The target was a Hedgehog/Intein (Hint) domain-containing protein from Alphaproteobacteria.

Target sequence: MSCDLNNLSVLAYANGFTLWHYTTEDVDTDVDDADYFLDARDLLKVGDMILANTETAEASPKGGIFRVLAVSDTSVDVSNMTAVGATNT

Starting minibinder sequence: SRIDYIIDYIIDLVKDVDLPKTLQKFIIRQLRQIKENHKYTNPNMLVGMLQGIAQLVKRALKKVDDDDKEKKKKIKELIDAIEYLIKYIQQ

Modelled complex:
Amino acid sequence: MSCDLNNLSVLAYANGFTLWHYTTEDVDTDVDDADYFLDARDLLKVGDMILANTETAEASPKGGIFRVLAVSDTSVDVSNMTAVGATNT
Amino acid sequence: SRIDYIIDYIIDLVKDVDLPKTLQKFIIRQLRQIKENHKYTNPNMLVGMLQGIAQLVKRALKKVDDDDKEKKKKIKELIDAIEYLIKYIQQ
Repeated sequence: MSCDLNNLSVLAYANGFTLWHYTTEDVDTDVDDADYFLDARDLLKVGDMILANTETAEASPKGGIFRVLAVSDTSVDVSNMTAVGATNT
Repeated sequence: SRIDYIIDYIIDLVKDVDLPKTLQKFIIRQLRQIKENHKYTNPNMLVGMLQGIAQLVKRALKKVDDDDKEKKKKIKELIDAIEYLIKYIQQ
């Protein structure tokens, strides 16, 4: 499973890092797979943050943040998603 | 509008430089979205987006072989054009 680059956008650059947005119907645990963002290896930089909306077609869509941990010619490693708005009691 | 003209010029520069294909397509797509939406977008947000694009291009410049002076010149021209648009928006 791989990323859709049409759904990746730059939001801002500041202080040496890029803030991105990414939207997908894919599950957040698929998005954090080592090869998911491989096609974005020329775009993403270690330390960038990706604000994300995942599972966008589900009854309970998710939102969160990924951080880019490593980029090479053969891999893009991102963190597990840190959930945003996961608790609403 | 003057912003539309400058964006079209930048897109032409992106097409003329031998950037990685993924990077080239991404920059053109985001520039077209900015062209469509800039009248409805906060100028500070436009600047942030354009600064992000400029940084992608600057990183590409660092990967160019030191001997490929023509490619370096084209990429520097592209960076200068993006920086010009940023300054134009900020005036």

All structures and binding effects described here were predicted by computation rather than measured.

The first variant combined F26Y and Q30D in the binder's second helix. F26 had rested against target residues S9, V10, W20 and L43, while Q30 hydrogen-bonded to the backbone of V10. The substitutions were predicted to reduce affinity sharply, and no reliable complex emerged. A hydroxyl in a largely nonpolar site, or a shortened hydrogen-bonding side chain, may have been responsible.

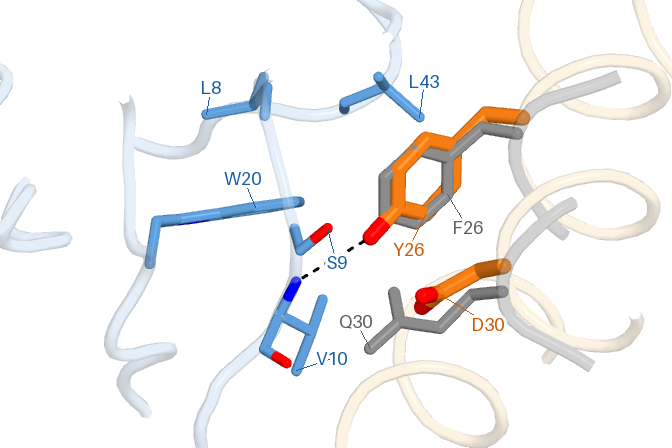
F26Y and Q30D near target S9, V10, W20 and L43, with old side chains gray, new ones orange and target residues blue. Here and below, any dashes link polar atoms that lie close in one sampled model; a bond that most other predictions lack is treated as absent in the text.

In the third helix, Q55N shortened a hydrogen-bond partner of target Y13, and L56W enlarged a residue lying against target W20 and L43. The pair seemed to diminish modelled affinity. Those contacts survived and W56 also reached target V10, but binder Q30 lost its bond to that residue, suggesting that the bulky indole disturbed the neighboring fit.

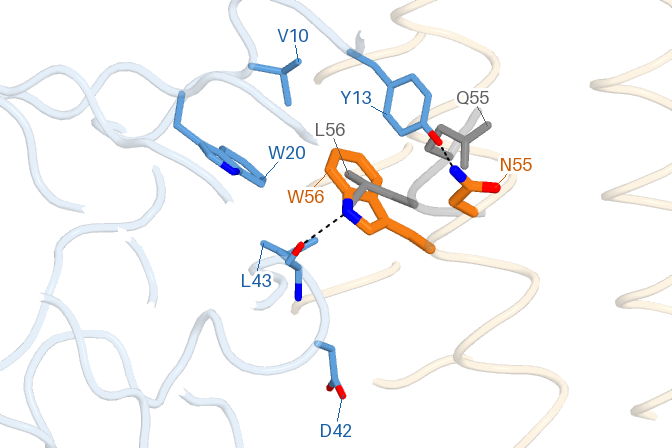
L56W and Q55N with target V10, Y13, W20 and L43.

Q30S trimmed the side chain bonded to target V10, while Q51D altered one that grazed target Y13. Carrying both, the binder formed a predicted interaction about as strong as that of the parent sequence. S30 made no lasting contact, a loss perhaps offset by D51 settling against Y13 and binder K63 pairing with target D42.

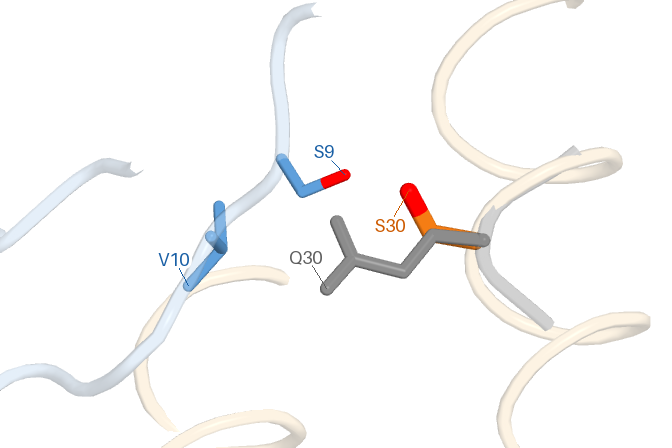
Q30S beside target S9 and V10.

The next variant carried R29L, M45F and Q55S. R29 had hydrogen-bonded to the target backbone at L5, N6 and L8, M45 had brushed target L11, and Q55 had engaged target Y13. The calculations suggested that binding suffered, and they yielded no dependable placement. Leucine's side chain cannot donate hydrogen bonds, a plausible cause, though not separable from the other mutations.

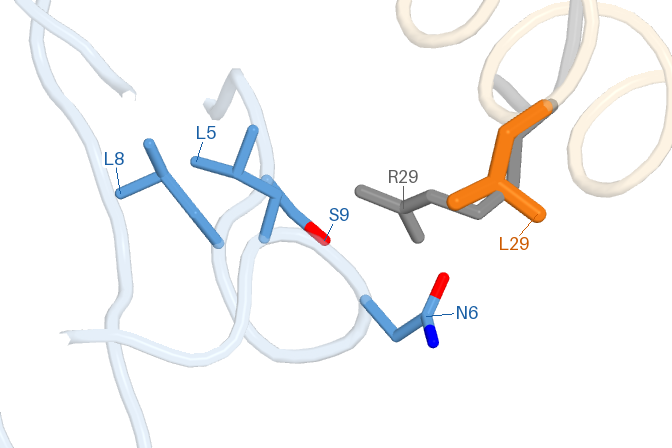
R29L beside target L5, N6 and L8.

F26Y was then paired with K63A, changing the ring beside target V10, W20 and L43 and a lysine in marginal contact with target D42. With these mutations, the binder was expected to bind far less tightly, and its position could not be assigned with confidence. Both tyrosine variants had now fared alike, hinting that this site accommodated the hydroxyl poorly.

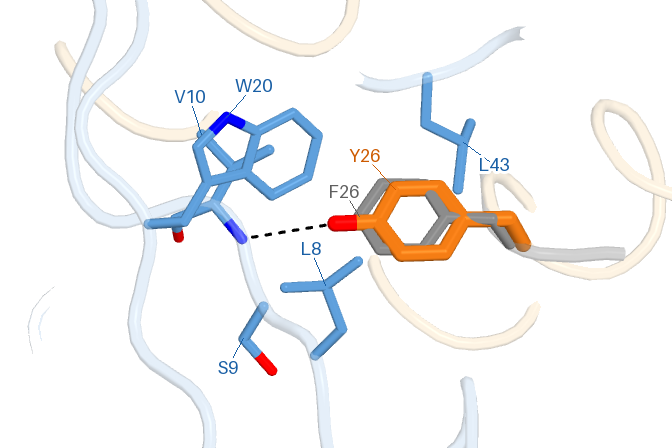
F26Y among target S9, V10, W20 and L43.

L23Q, Q30L and Q33N came together in the second helix. L23 and Q33 had skimmed target L43 and S9, respectively, and Q30 had bonded to target V10. The computed verdict was a probable loss in affinity. L30 lay against S9 and V10 without the hydrogen bond, while binder F26 and L56 shed some packing. Nonpolar contact apparently made a poor substitute beside this strand's backbone.

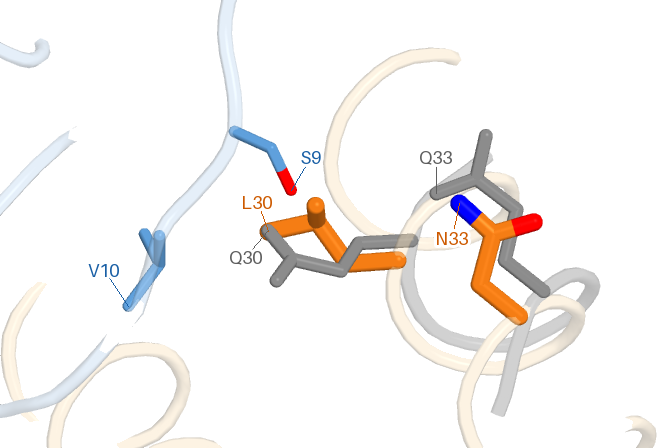
Q30L and Q33N near target S9 and V10.

T22K replaced a threonine at the fringe of target L5 and D39, while D67K and Q91N changed loop residues with no regular target partner. The substitutions were predicted to be about neutral for affinity. K22 formed a salt bridge with D39, but such pairs can repay little more than the cost of shedding water, and binder Q30 also lost packing against target V10.

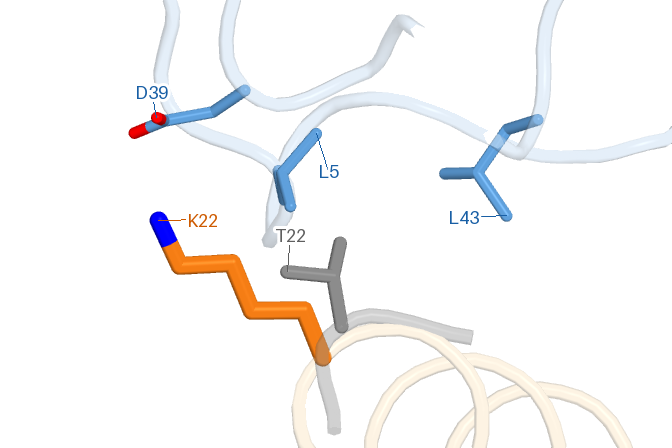
T22K with target L5, D39 and L43.

Q33F, Q55Y and K63F put aromatic rings in place of the glutamine bonded to target Y13 and of residues lightly touching target S9 and D42. They seemed to lower computed affinity. Neither phenylalanine found a steady partner, and Y55 lay against target Y13 and K45 without the hydrogen bond. The added surface probably failed to compensate for that loss.

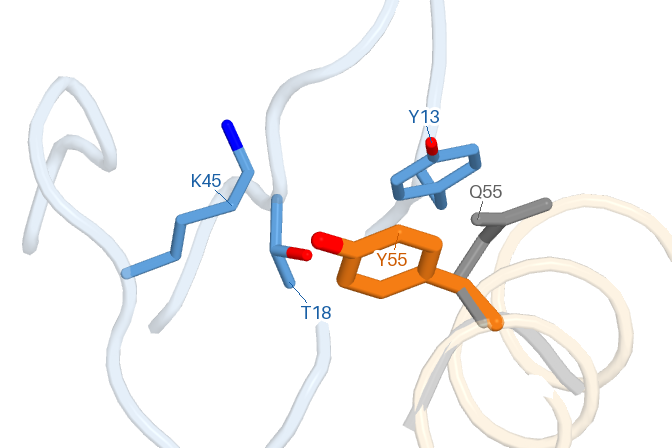
Q55Y with target Y13, T18 and K45.

M45A shortened a residue just reaching target L11, and L56I reshaped the one against target W20 and L43. Carrying these, the binder roughly matched the parent sequence in predicted affinity. Both positions kept their partners, so this nonpolar patch appeared to accept either aliphatic isomer.

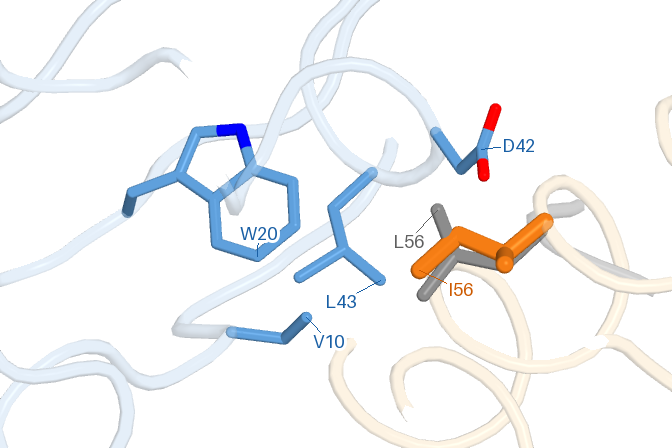
L56I near target V10, W20 and L43.

T22V and Q55L removed polar groups from the threonine near target L5 and D39 and the glutamine bonded to target Y13. On the model's assessment, they hurt binding. V22 remained peripheral and L55 kept only its packing, while binder R59 lost its bond to the backbone of target L43. The missing hydrogen bonds offered a likely explanation.

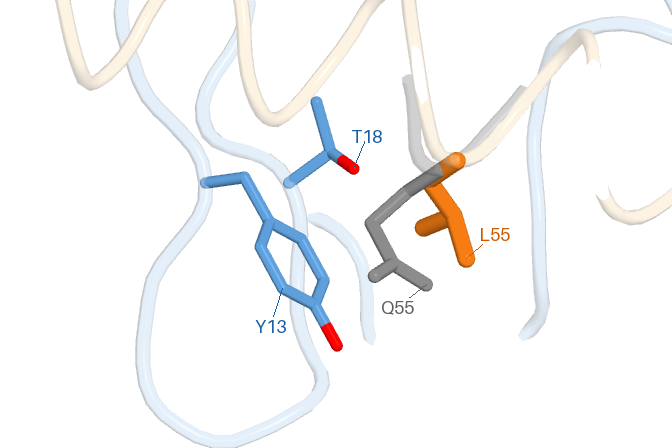
Q55L beside target Y13 and T18.

F26W enlarged the ring seated among target S9, V10, W20 and L43, and K63L replaced the lysine bordering target D42. With both, the binder was expected to bind less tightly. W26 added a hydrogen bond to the backbone of target L8, but binder Q30 parted from V10 and binder L56 from W20. The larger ring seemingly fitted at its neighbors' expense.

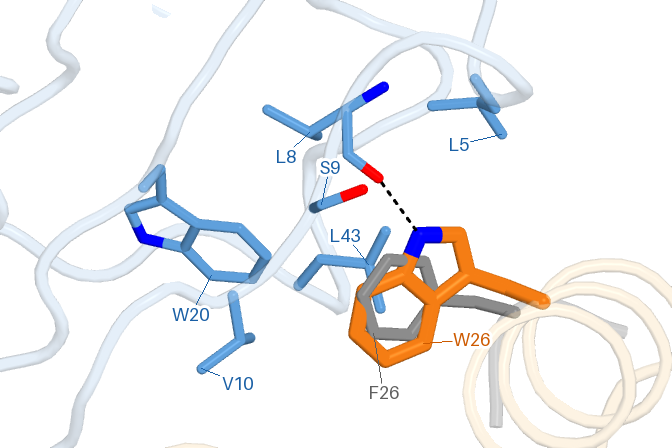
F26W among target L8, V10, W20 and L43.

Another variant joined F26W to R59F and K63E. Besides altering that same ring and lysine, it removed an arginine that bonded to the backbone of target L43 and leaned on target K45. The prediction was a large loss in affinity, with no trustworthy bound arrangement. Crowding, the lost hydrogen-bond donor and repulsion between binder E63 and target D42 could each have contributed.

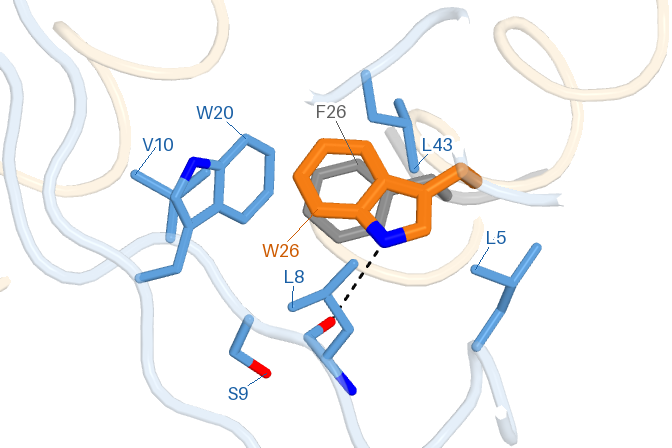
F26W with target S9, V10, W20 and L43.

P20I changed a loop proline at the edge of target D42, and Q55L again replaced the hydrogen-bond partner of target Y13. The substitutions were predicted to reduce affinity. I20 stayed marginal and L55 merely rested on Y13. As in the earlier Q55L variant, binder R59 lost its bond to target L43, suggesting an effect that spread along the helix.

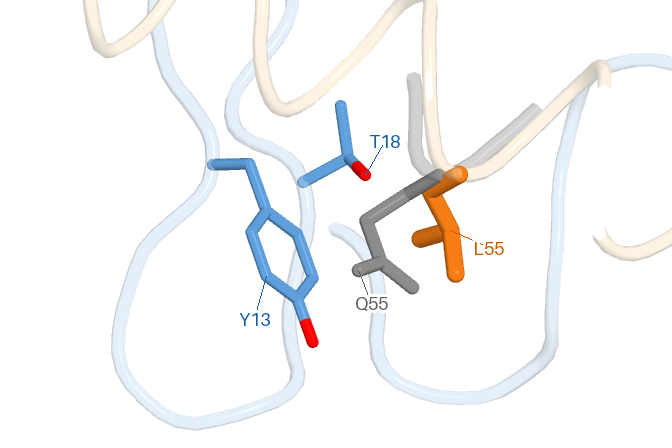
Q55L near target Y13 and T18.

R29K, Q30E and M49K all faced the target's N-terminal segment, where R29 had bonded to the backbone of L5, N6 and L8, Q30 to that of V10, and M49 had lain against L11. Together they seemed to enhance predicted affinity greatly, and this variant replaced the starting design as the parent sequence. K29 retained the bonds to L5 and L8, while both E30 and K49 hydrogen-bonded to target S9 and the V10 backbone. The exposed strand probably suited polar partners, and the opposite charges of E30 and K49 may have steadied each other.

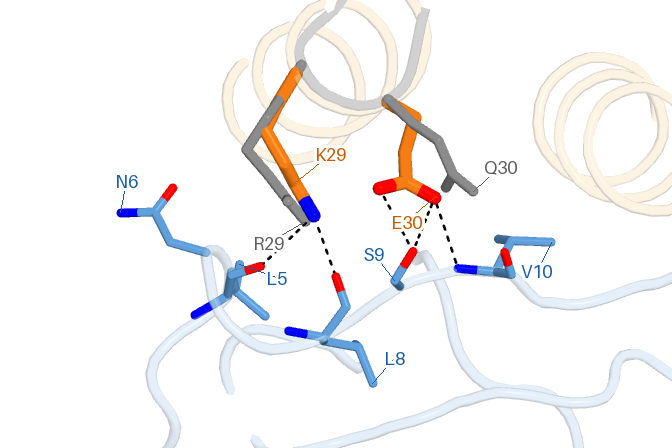
R29K and Q30E along target L5, N6, L8, S9 and V10.

K29R and K49I then replaced the lysine bonded to target L5 and L8 and the one bonded to target S9 and V10. Carrying them, the binder formed a far weaker predicted interaction than the parent sequence. R29 regained target N6, but I49 only skirted the strand. Losing the hydrogen bonds of K49 was the likelier source of most of the damage.

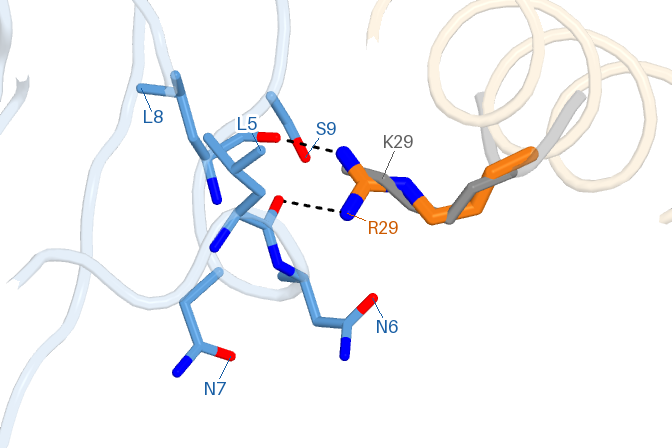
K29R beside target L5, N6 and L8.

G48K added a side chain where the binder's backbone bonded to that of target Y13, and L56I altered the contact with target W20 and L43. In the calculations the pair helped binding, and both entered the parent sequence. K48 preserved the backbone bond and reached target A12, while binder Q51 closed against Y13. Since I56 kept the same partners and had appeared in a neutral variant, K48 seemed the likelier contributor, although it was never tested alone.

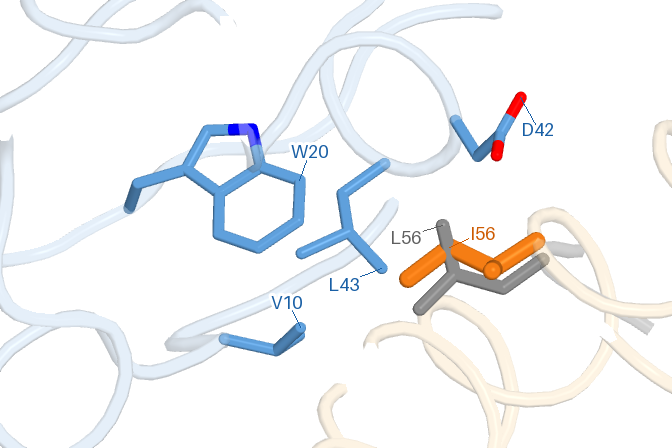
L56I beside target W20 and L43.

K29R was next combined with Q51Y. K29 had contacted target L5, N6 and L8, and Q51 had rested against target Y13. With these mutations, the binder was expected to bind less tightly. R29 added a backbone bond at N6 and Y51 stayed on Y13, while binder F26 lost touch with L8. The contacts did not clearly explain the decline.

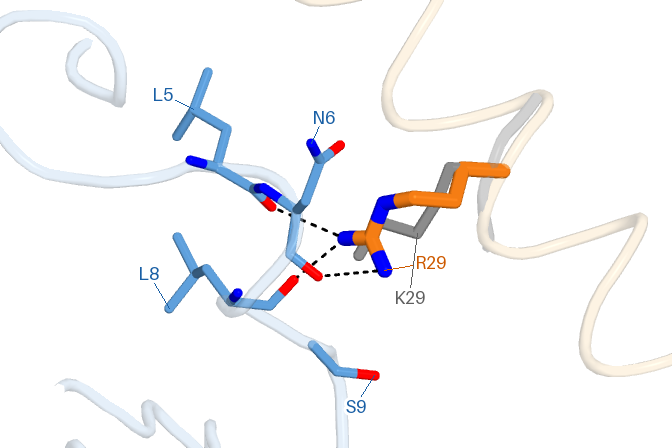
K29R with target L5, N6, L8 and S9.

T22K and Q33W changed peripheral residues, the first near target L5 and D39 and the second near target S9. The model indicated a probable gain in affinity, and both joined the parent sequence. K22 made a salt bridge with D39 and binder L23 met target D42, although binder E30 released S9 and W33 had no stable target contact. The bridge may have helped, but it had also formed in a neutral variant, so the altered background or W33 might have mattered.

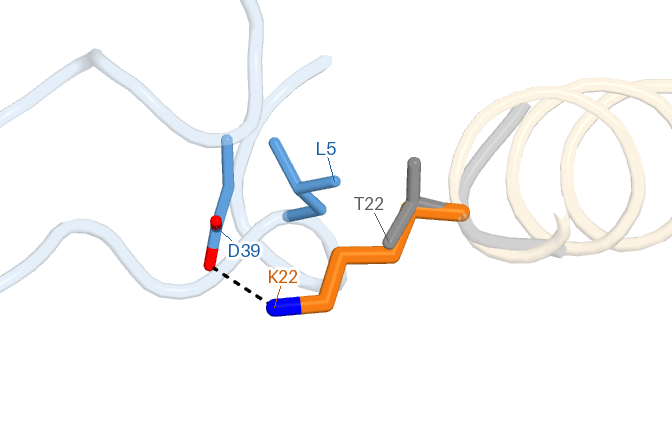
T22K beside target L5 and D39.

I3T, K48G and K49M altered a first-helix residue with no steady target contact, the lysine on target A12 and Y13, and the lysine bonded to target S9 and V10. The substitutions were predicted to reduce affinity severely. G48 kept the backbone bond but lost A12, and M49 only brushed the strand. This again pointed to K49, without isolating it.

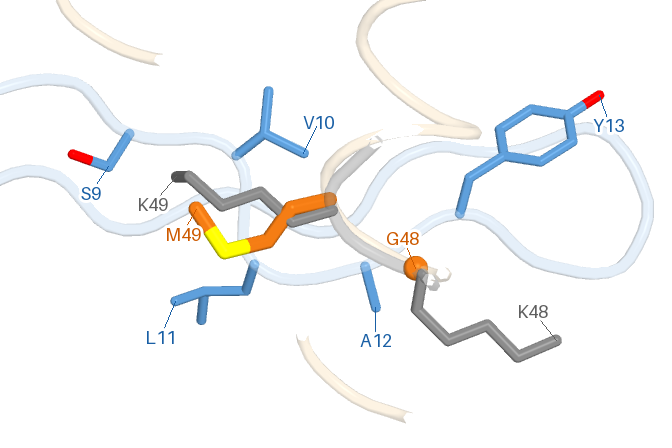
K49M and K48G along target S9, V10, L11, A12 and Y13.

The best design overall carried T22K, R29K, Q30E, Q33W, G48K, M49K and L56I. It had a confidently modelled interface and was predicted to bind far better than the starting design.

Final sequence: SRIDYIIDYIIDLVKDVDLPKKLQKFIIKELRWIKENHKYTNPNMLVKKLQGIAQIVKRALKKVDDDDKEKKKKIKELIDAIEYLIKYIQQ

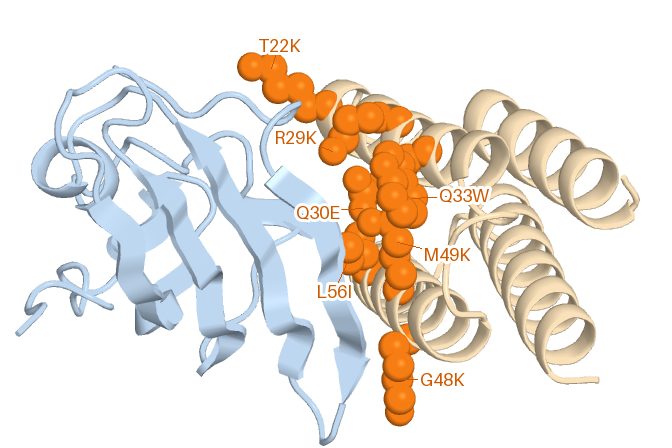
The final complex, with the target pale blue, the binder pale orange and side chains that differ from the start as orange spheres.

The predictions favored a binder whose second and third helices offered polar partners to the target's backbone and closely fitted nonpolar groups to its W20 and L43. The polar side rested on binder K29 against target L5 and L8, binder E30 against target V10, and especially binder K49 against target S9 and V10. The nonpolar side was best served by phenylalanine at binder position 26 and leucine or isoleucine at 56. Around these, binder K48, Q51 and Q55 met target A12 and Y13, binder R59 bonded to the backbone of target L43, and binder K22 and K63 paired with target D39 and D42.

The predictions disfavored variants with tyrosine or tryptophan at binder position 26, tryptophan at 56, nonpolar residues at 29, 30, 49 or 59, a return to arginine at 29, or any tested replacement of Q55. Because mutations always came in groups, these preferences remained inferences, firmest where several variants agreed.